# Side-chain replacements in a nanobody designed against BH1714

Target, BH1714 protein from Halalkalibacterium halodurans: MTVREHFFNMLEKVDQTLSEVEEQFEDGLRVGAYDDVAYHEAQLRLEQLNQELEGIVKSATPEQKEELERAVRQIRQLENRMILKR

Starting nanobody (VHH): QVQLQESGGGLVQAGGSLRLSCAASGGTSSLGVMAWFRQAPGKAREFAAGIILRFGYTDYEDSVKGRFTISRDNAKNTMYLQMNSLKPEDTAVYYCAARRVGSKGYLDNEEKYSYWGKGTQVTVSS

Predicted structure:
Amino acid sequence: MTVREHFFNMLEKVDQTLSEVEEQFEDGLRVGAYDDVAYHEAQLRLEQLNQELEGIVKSATPEQKEELERAVRQIRQLENRMILKR
Amino acid sequence: QVQLQESGGGLVQAGGSLRLSCAASGGTSSLGVMAWFRQAPGKAREFAAGIILRFGYTDYEDSVKGRFTISRDNAKNTMYLQMNSLKPEDTAVYYCAARRVGSKGYLDNEEKYSYWGKGTQVTVSS
């Protein structure tokens, strides 16, 4: 797997994880059934994802680093939204 | 059912520019990647440009880098391909393609795209 493919696969993993967490969170809010266990599991997934992204920053090109920073910001935004709206 | 419709193709002189559009409709919230593929006469269809919709990450086939720019309108489900400095070898049918979030594979992997437009002809005269 090339460095470019590894970087791309990580972004797709972030995209998939955010989509899943967002859907579960929004569905739970809509039906009033988003419990503390689901919340903590989602937060752990997002934090693990952030740690994985930090692990590849050292080998990232300047352009890739900008893309990674955007991804981290979106993860943090979702984490904050879940804290504020739970 | 996701549907894709291309527009903006046509005839242009070498050195000219065209802007292709791809309008997406029907269940588009699950789309993760969109791309342009092209098929020149007598050749296999090949990747030209792709974009991860959430992050705006782009990549291009080497022969179009610096001349083509893929982009998306964040408020619309529309993808664009700005094609500058066109050459006769850019003559092809251009197809819009899309795939859902979690469809693993690099941007250029044609087999990973589930949704395809009908194509729009681009002809570059010398």

The site is helical. It has a hydrophobic patch, formed by target F7, F8, L11, V14 and A71, bordered by acidic residues such as E12, D15, E22 and E67 and by R4 and R70. The binder's CDR2 covers the patch with I52, F55 and Y57, while its CDR3 reaches target F8, E12 and Q16. Residues are numbered sequentially along each chain, not by an antibody scheme.

All structures and effects described here come from comparing predicted complexes, and none is measured. The starting nanobody is the first lead, and each variant is built on and compared with the current lead.

## F55G, S103H and L107I

This variant is strongly disfavored by the calculation and has no reliable binding geometry. In the lead, binder F55 lies against target L11, V14, D15, A71 and Q74. Glycine would leave that surface uncovered, a plausible cause, although the two CDR3 replacements may contribute.

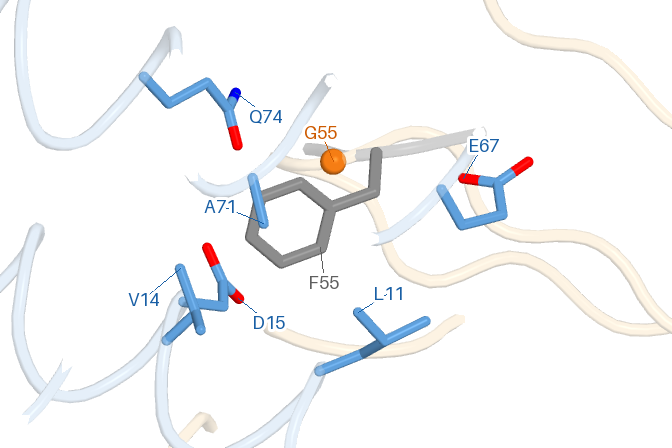
F55G near target L11, V14, D15 and A71, with the old side chain in gray, the new residue in orange and target residues in blue. Each close-up shows one of several predicted models, with close polar atoms joined by dashes; some don't hold up in repeat predictions, and the text doesn't count them.

## R99K and S103R

The calculation is indifferent to this pair. Binder R99 forms a salt bridge with target E12, which the shorter lysine only grazes, and position 103 stays marginal as arginine. The bridge appears dispensable, and the lead is unchanged.

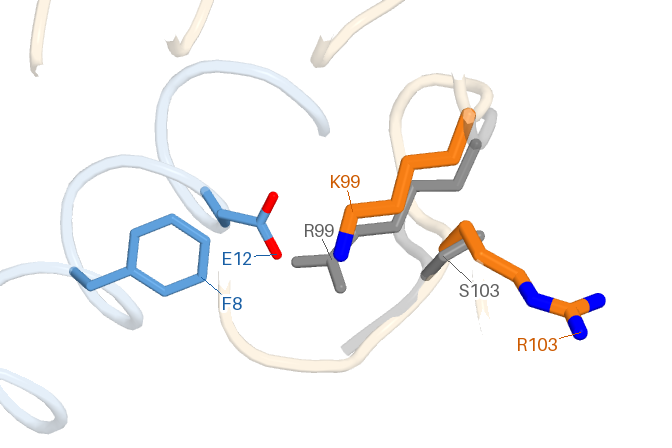
R99K and S103R beside target F8 and E12.

## G56R

The result is essentially neutral, and the lead stands. Binder G56 is just within reach of target E67, but arginine ends up near the like charge of target R70. A new hydrogen bond from binder R54 to target Q74 may offset the repulsion.

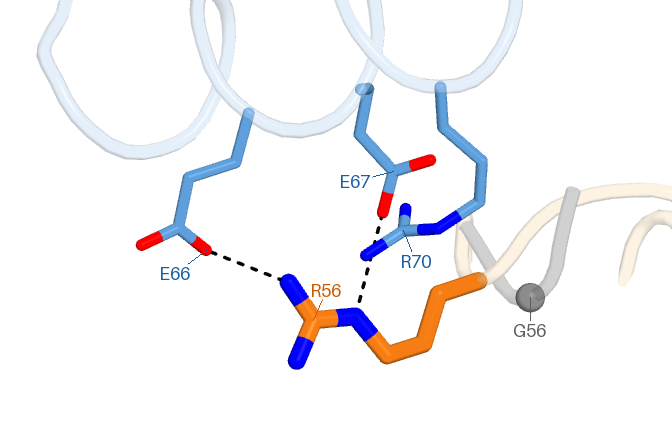
G56R with target E66, E67 and R70.

## R54Y, F55V and Y57E

The calculation strongly disfavors these replacements and cannot place the binder with confidence. They remove binder R54's salt bridges to target D15 and E22, shrink F55, and put a carboxylate where Y57 meets target F7, F8, L11 and E67. Any of these could be damaging.

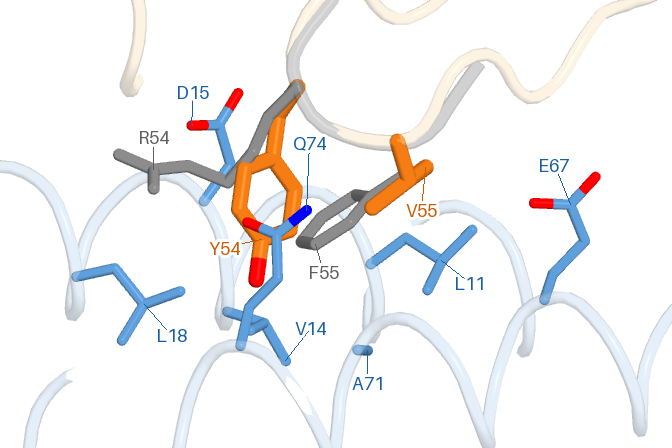
R54Y and F55V, laid onto the earlier design's pose, near target L11, D15, L18 and Q74.

## I52L

This variant is favored and becomes the current lead. Leucine contacts target F8 and L11, as isoleucine does. Its branch lies farther from the backbone and may fit the patch better, but the contacts alone do not explain the gain.

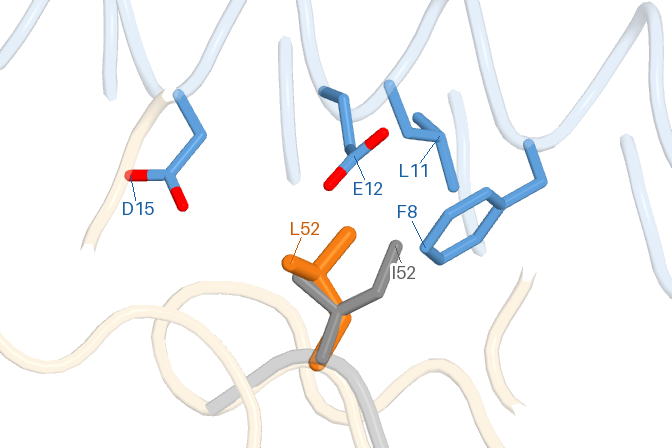
I52L against target F8, L11, E12 and D15.

## D59Y and G105R

The pair is heavily disfavored. Tyrosine still touches target R4 but cannot keep the salt bridge made by binder D59, and R105 only brushes target E12. Binder Y106 also loses its packing with target R4 and F8, and F55 its backbone hydrogen bond to R70. The lost charge pair and added bulk are both possible causes.

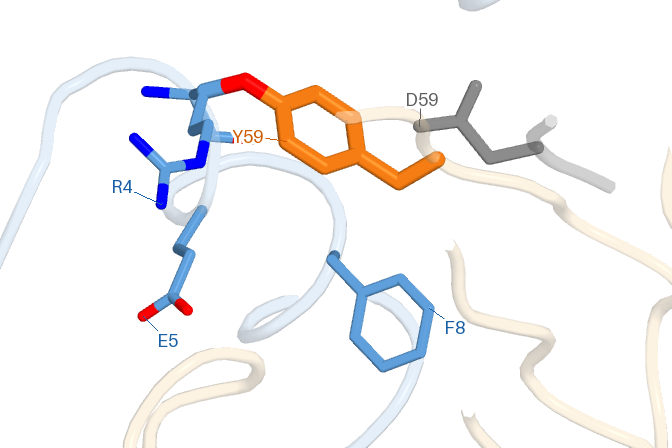
D59Y near target R4, E5 and F8.

## F55Y, Y57F and Y106L

These replacements are strongly disfavored by the calculation, and the binder shifts. Binder Y55 hydrogen-bonds to target E22 but leaves L11, V14 and A71, where F57 settles after abandoning F7, F8 and E67. Binder L106 lacks the tyrosine's contact with target R4, and R54 loses its salt bridge to D15. The rearranged rings seem to suit the patch less well.

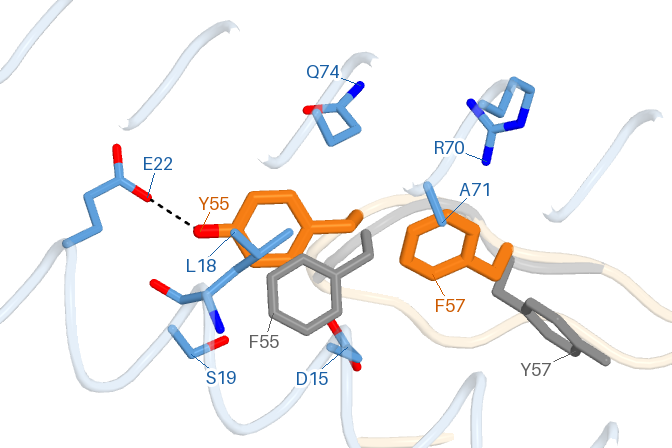
F55Y and Y57F, with the old binder laid onto the new pose, near target D15, E22, R70 and A71.

## G32S, Y57K and G105D

The variant is disfavored despite new polar contacts. Binder S32 hydrogen-bonds to target D15 and K57 forms a salt bridge with E67, while D105 remains peripheral. However, lysine misses target F7, which the tyrosine touches, and binder V101 loses D15. A ring may serve position 57 better than a charge pair, though that replacement is not tested alone.

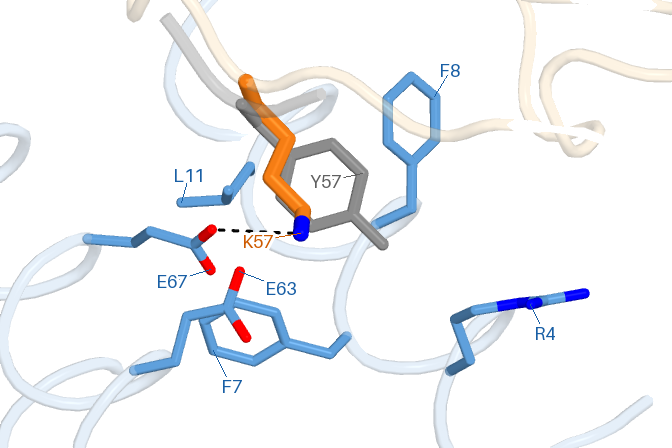
Y57K among target F7, F8, L11 and E67.

## S30G and N109R

The calculation registers no real difference, so the lead stays. Neither position touches the target consistently before or after. Binder V101 gains packing with target E12 and G102 a backbone hydrogen bond to it, without evident benefit.

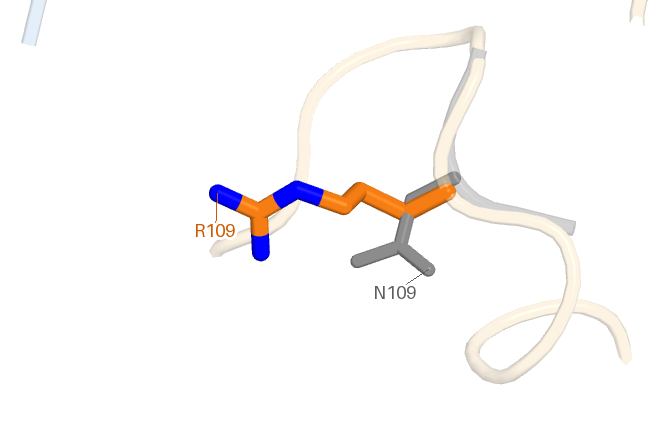
N109R, with no target residue close enough to be drawn.

## G105D and L107I

The calculation favors this pair, and both replacements are carried forward. Binder D105 is still at the fringe of the interface, and I107 rests on target F8 as leucine does. Binder V101 and G102 gain contacts with target E12, but the same gains accompany the neutral preceding variant, so the improvement is unexplained.

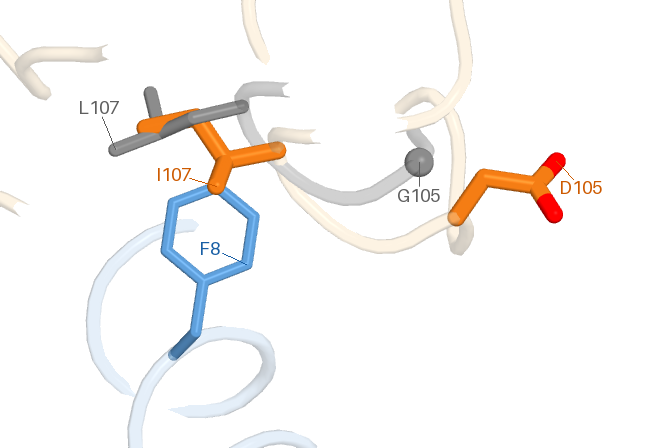
G105D and L107I near target F8.

## L31R, F55L and I107W

This combination is favored and takes over as the current lead. Binder L31 has no lasting target contact, whereas arginine reaches S19 and forms a salt bridge with E23. Binder L55 keeps the phenylalanine's hold on target L11, V14 and A71 and adds backbone hydrogen bonds to D15 and Q74, while W107 stays on F8.

Binder R54 gives up its salt bridge to target D15 for a backbone hydrogen bond, and framework Y60 gains a backbone hydrogen bond to R4. The added charge pair and closer backbone fit may both help.

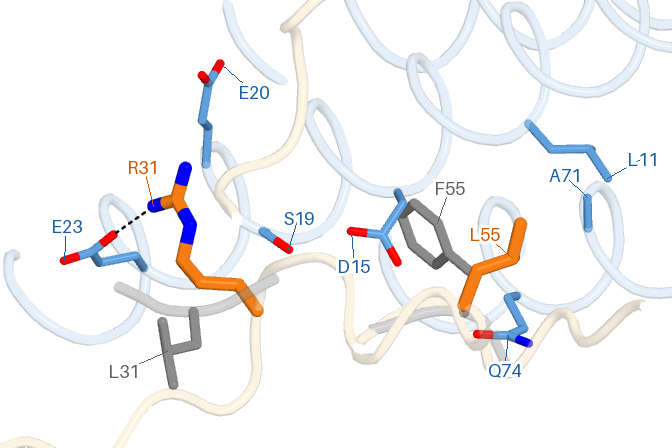
F55L and L31R, with the old binder laid onto the new pose, near target L11, D15, S19 and E23.

## L52K, V101N and K104Q

The calculation strongly disfavors this set and finds no dependable pose. Binder L52 sits on target F8, L11 and D15, and burying lysine against the hydrophobic pair is probably costly. Replacing V101, which touches target E12, D15 and Q16, may add to the loss, while K104 is peripheral in the lead.

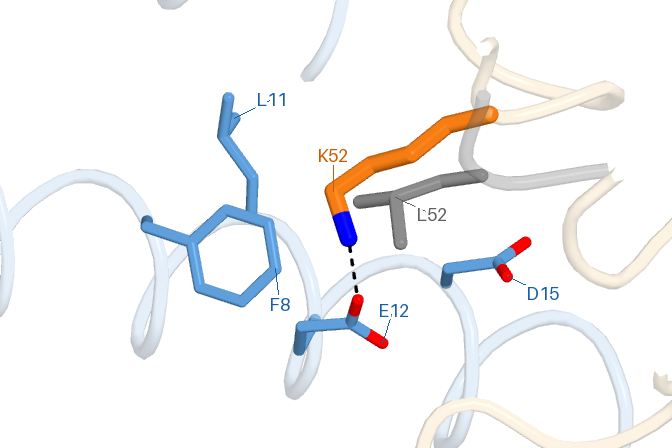
L52K with target F8, L11, E12 and D15.

## V101P and Y113E

This variant is heavily disfavored. Proline gives up the valine's packing with target E12, D15 and Q16, only skimming Q16, and binder G102 loses its hydrogen bond to E12. Position 113 makes no regular contact as either residue, but binder D108 now lies near target E5, a like charge. The damage may involve a rearranged CDR3.

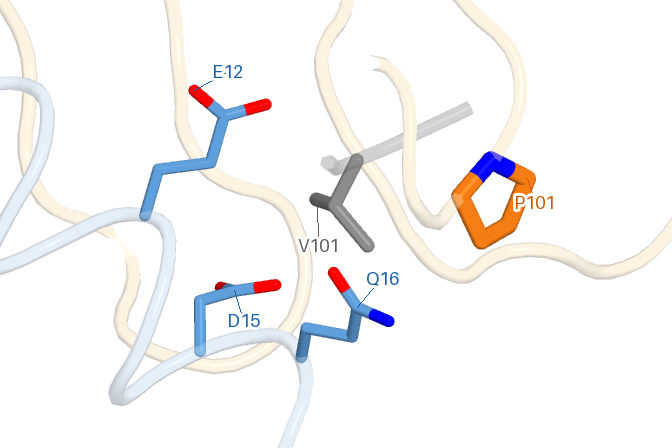
V101P beside target E12, D15 and Q16.

## R99G, V101P and D105G

These replacements are favored, and the variant becomes the current lead. Binder G99 forfeits the salt bridge to target E12, and position 105 returns to glycine, still marginal. Unlike the valine, P101 lies against target S19 as well as Q16, though it leaves E12 and D15. Binder R31 gains a salt bridge to target E26, and K112 reaches F8.

Proline thus appears in both a disfavored and a favored variant. The glycines may let the loop accommodate it, but the absence of Y113E could also matter.

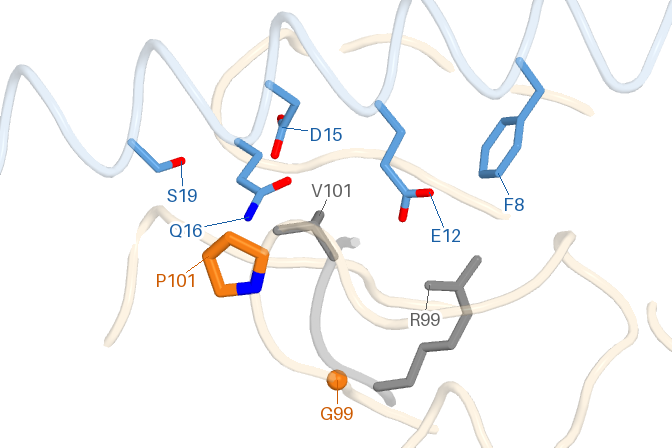
V101P and R99G near target E12, D15, Q16 and S19.

## R31Y and W107F

The calculation disfavors the pair. Binder R31 forms salt bridges with target E22 and E26 and a hydrogen bond to the S19 backbone, whereas tyrosine makes no stable contact. Binder F107 retains target F8, but Y60 and D62 lose their links to R4. Losing arginine from this acidic stretch is the likelier cause, although the smaller ring may contribute.

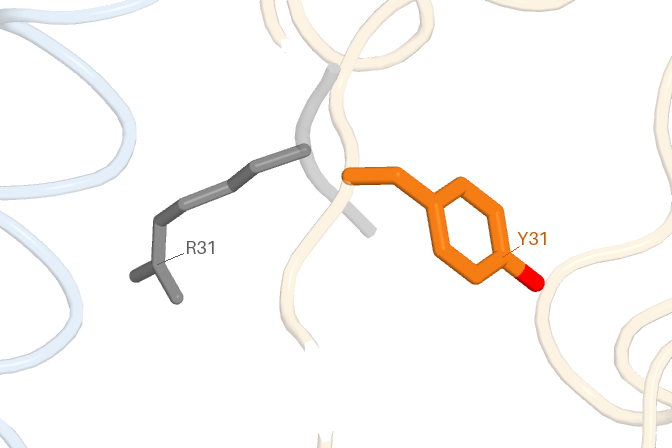
R31Y, with the old binder laid onto the new pose and no target residue close enough to be drawn.

## G105E

This replacement is neither favored nor disfavored, and the lead is kept. Like glycine, glutamate hardly reaches the target. Salt bridges from binder R31 to target E26 and from binder D62 to target R4 disappear, suggesting that neither is essential.

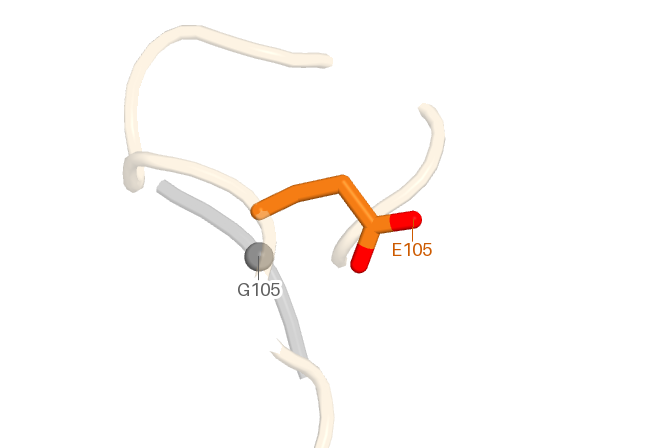
G105E, with no target residue close enough to be drawn.

## L52T, Y57F and S103T

The variant is strongly disfavored by the calculation. Binder T52 hydrogen-bonds to target D15 but loses the leucine's contact with F8 and L11. As in the earlier Y57F variant, the ring moves from target F7 and E67 toward V14, R70 and A71. Position 103 stays marginal, and binder R31 exchanges target E22 and E26 for E23. Poorer coverage of the patch probably outweighs the new hydrogen bond.

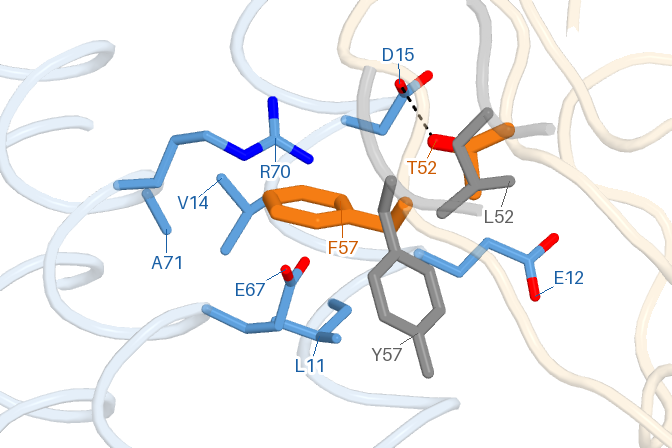
Y57F and L52T near target L11, V14, D15 and R70.

## The final design

The best design overall is the lead produced by R99G, V101P and D105G. It is strongly favored over the start, and its interface is predicted with confidence. Its net replacements are L31R, I52L, F55L, R99G, V101P and L107W.

Final nanobody: QVQLQESGGGLVQAGGSLRLSCAASGGTSSRGVMAWFRQAPGKAREFAAGILLRLGYTDYEDSVKGRFTISRDNAKNTMYLQMNSLKPEDTAVYYCAAGRPGSKGYWDNEEKYSYWGKGTQVTVSS

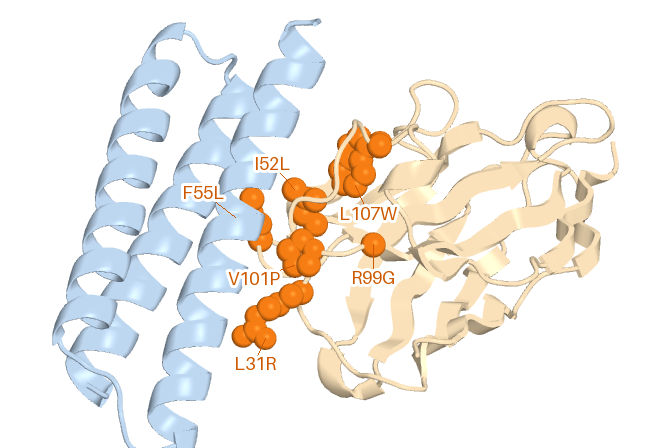
The final complex, with the target in pale blue, the binder in pale orange and side chains that differ from the start as orange spheres.

## What the target wants from a binder

The predictions favor a hydrophobic CDR2 core: leucine at binder position 52 over target F8 and L11, leucine or phenylalanine at 55 over L11, V14 and A71, and tyrosine at 57 toward F7 and E67. In CDR3, Y106 and a hydrophobic residue at 107 cover target F8. Of the favored replacements, only I52L is tested alone.

Around this core, the favored designs complement the target's charges, with arginines at binder positions 31 and 54 facing the acidic stretch around E22, and D59 facing R4. Proline at 101 is favored only in the variant that also introduces glycines at 99 and 105.

The predictions argue against small or charged residues in the core, Y57F, and trading hydrophobic coverage for a polar contact, although each appears only alongside other replacements. Positions 30, 56, 103, 105 and 109 show little sign of adding predicted affinity.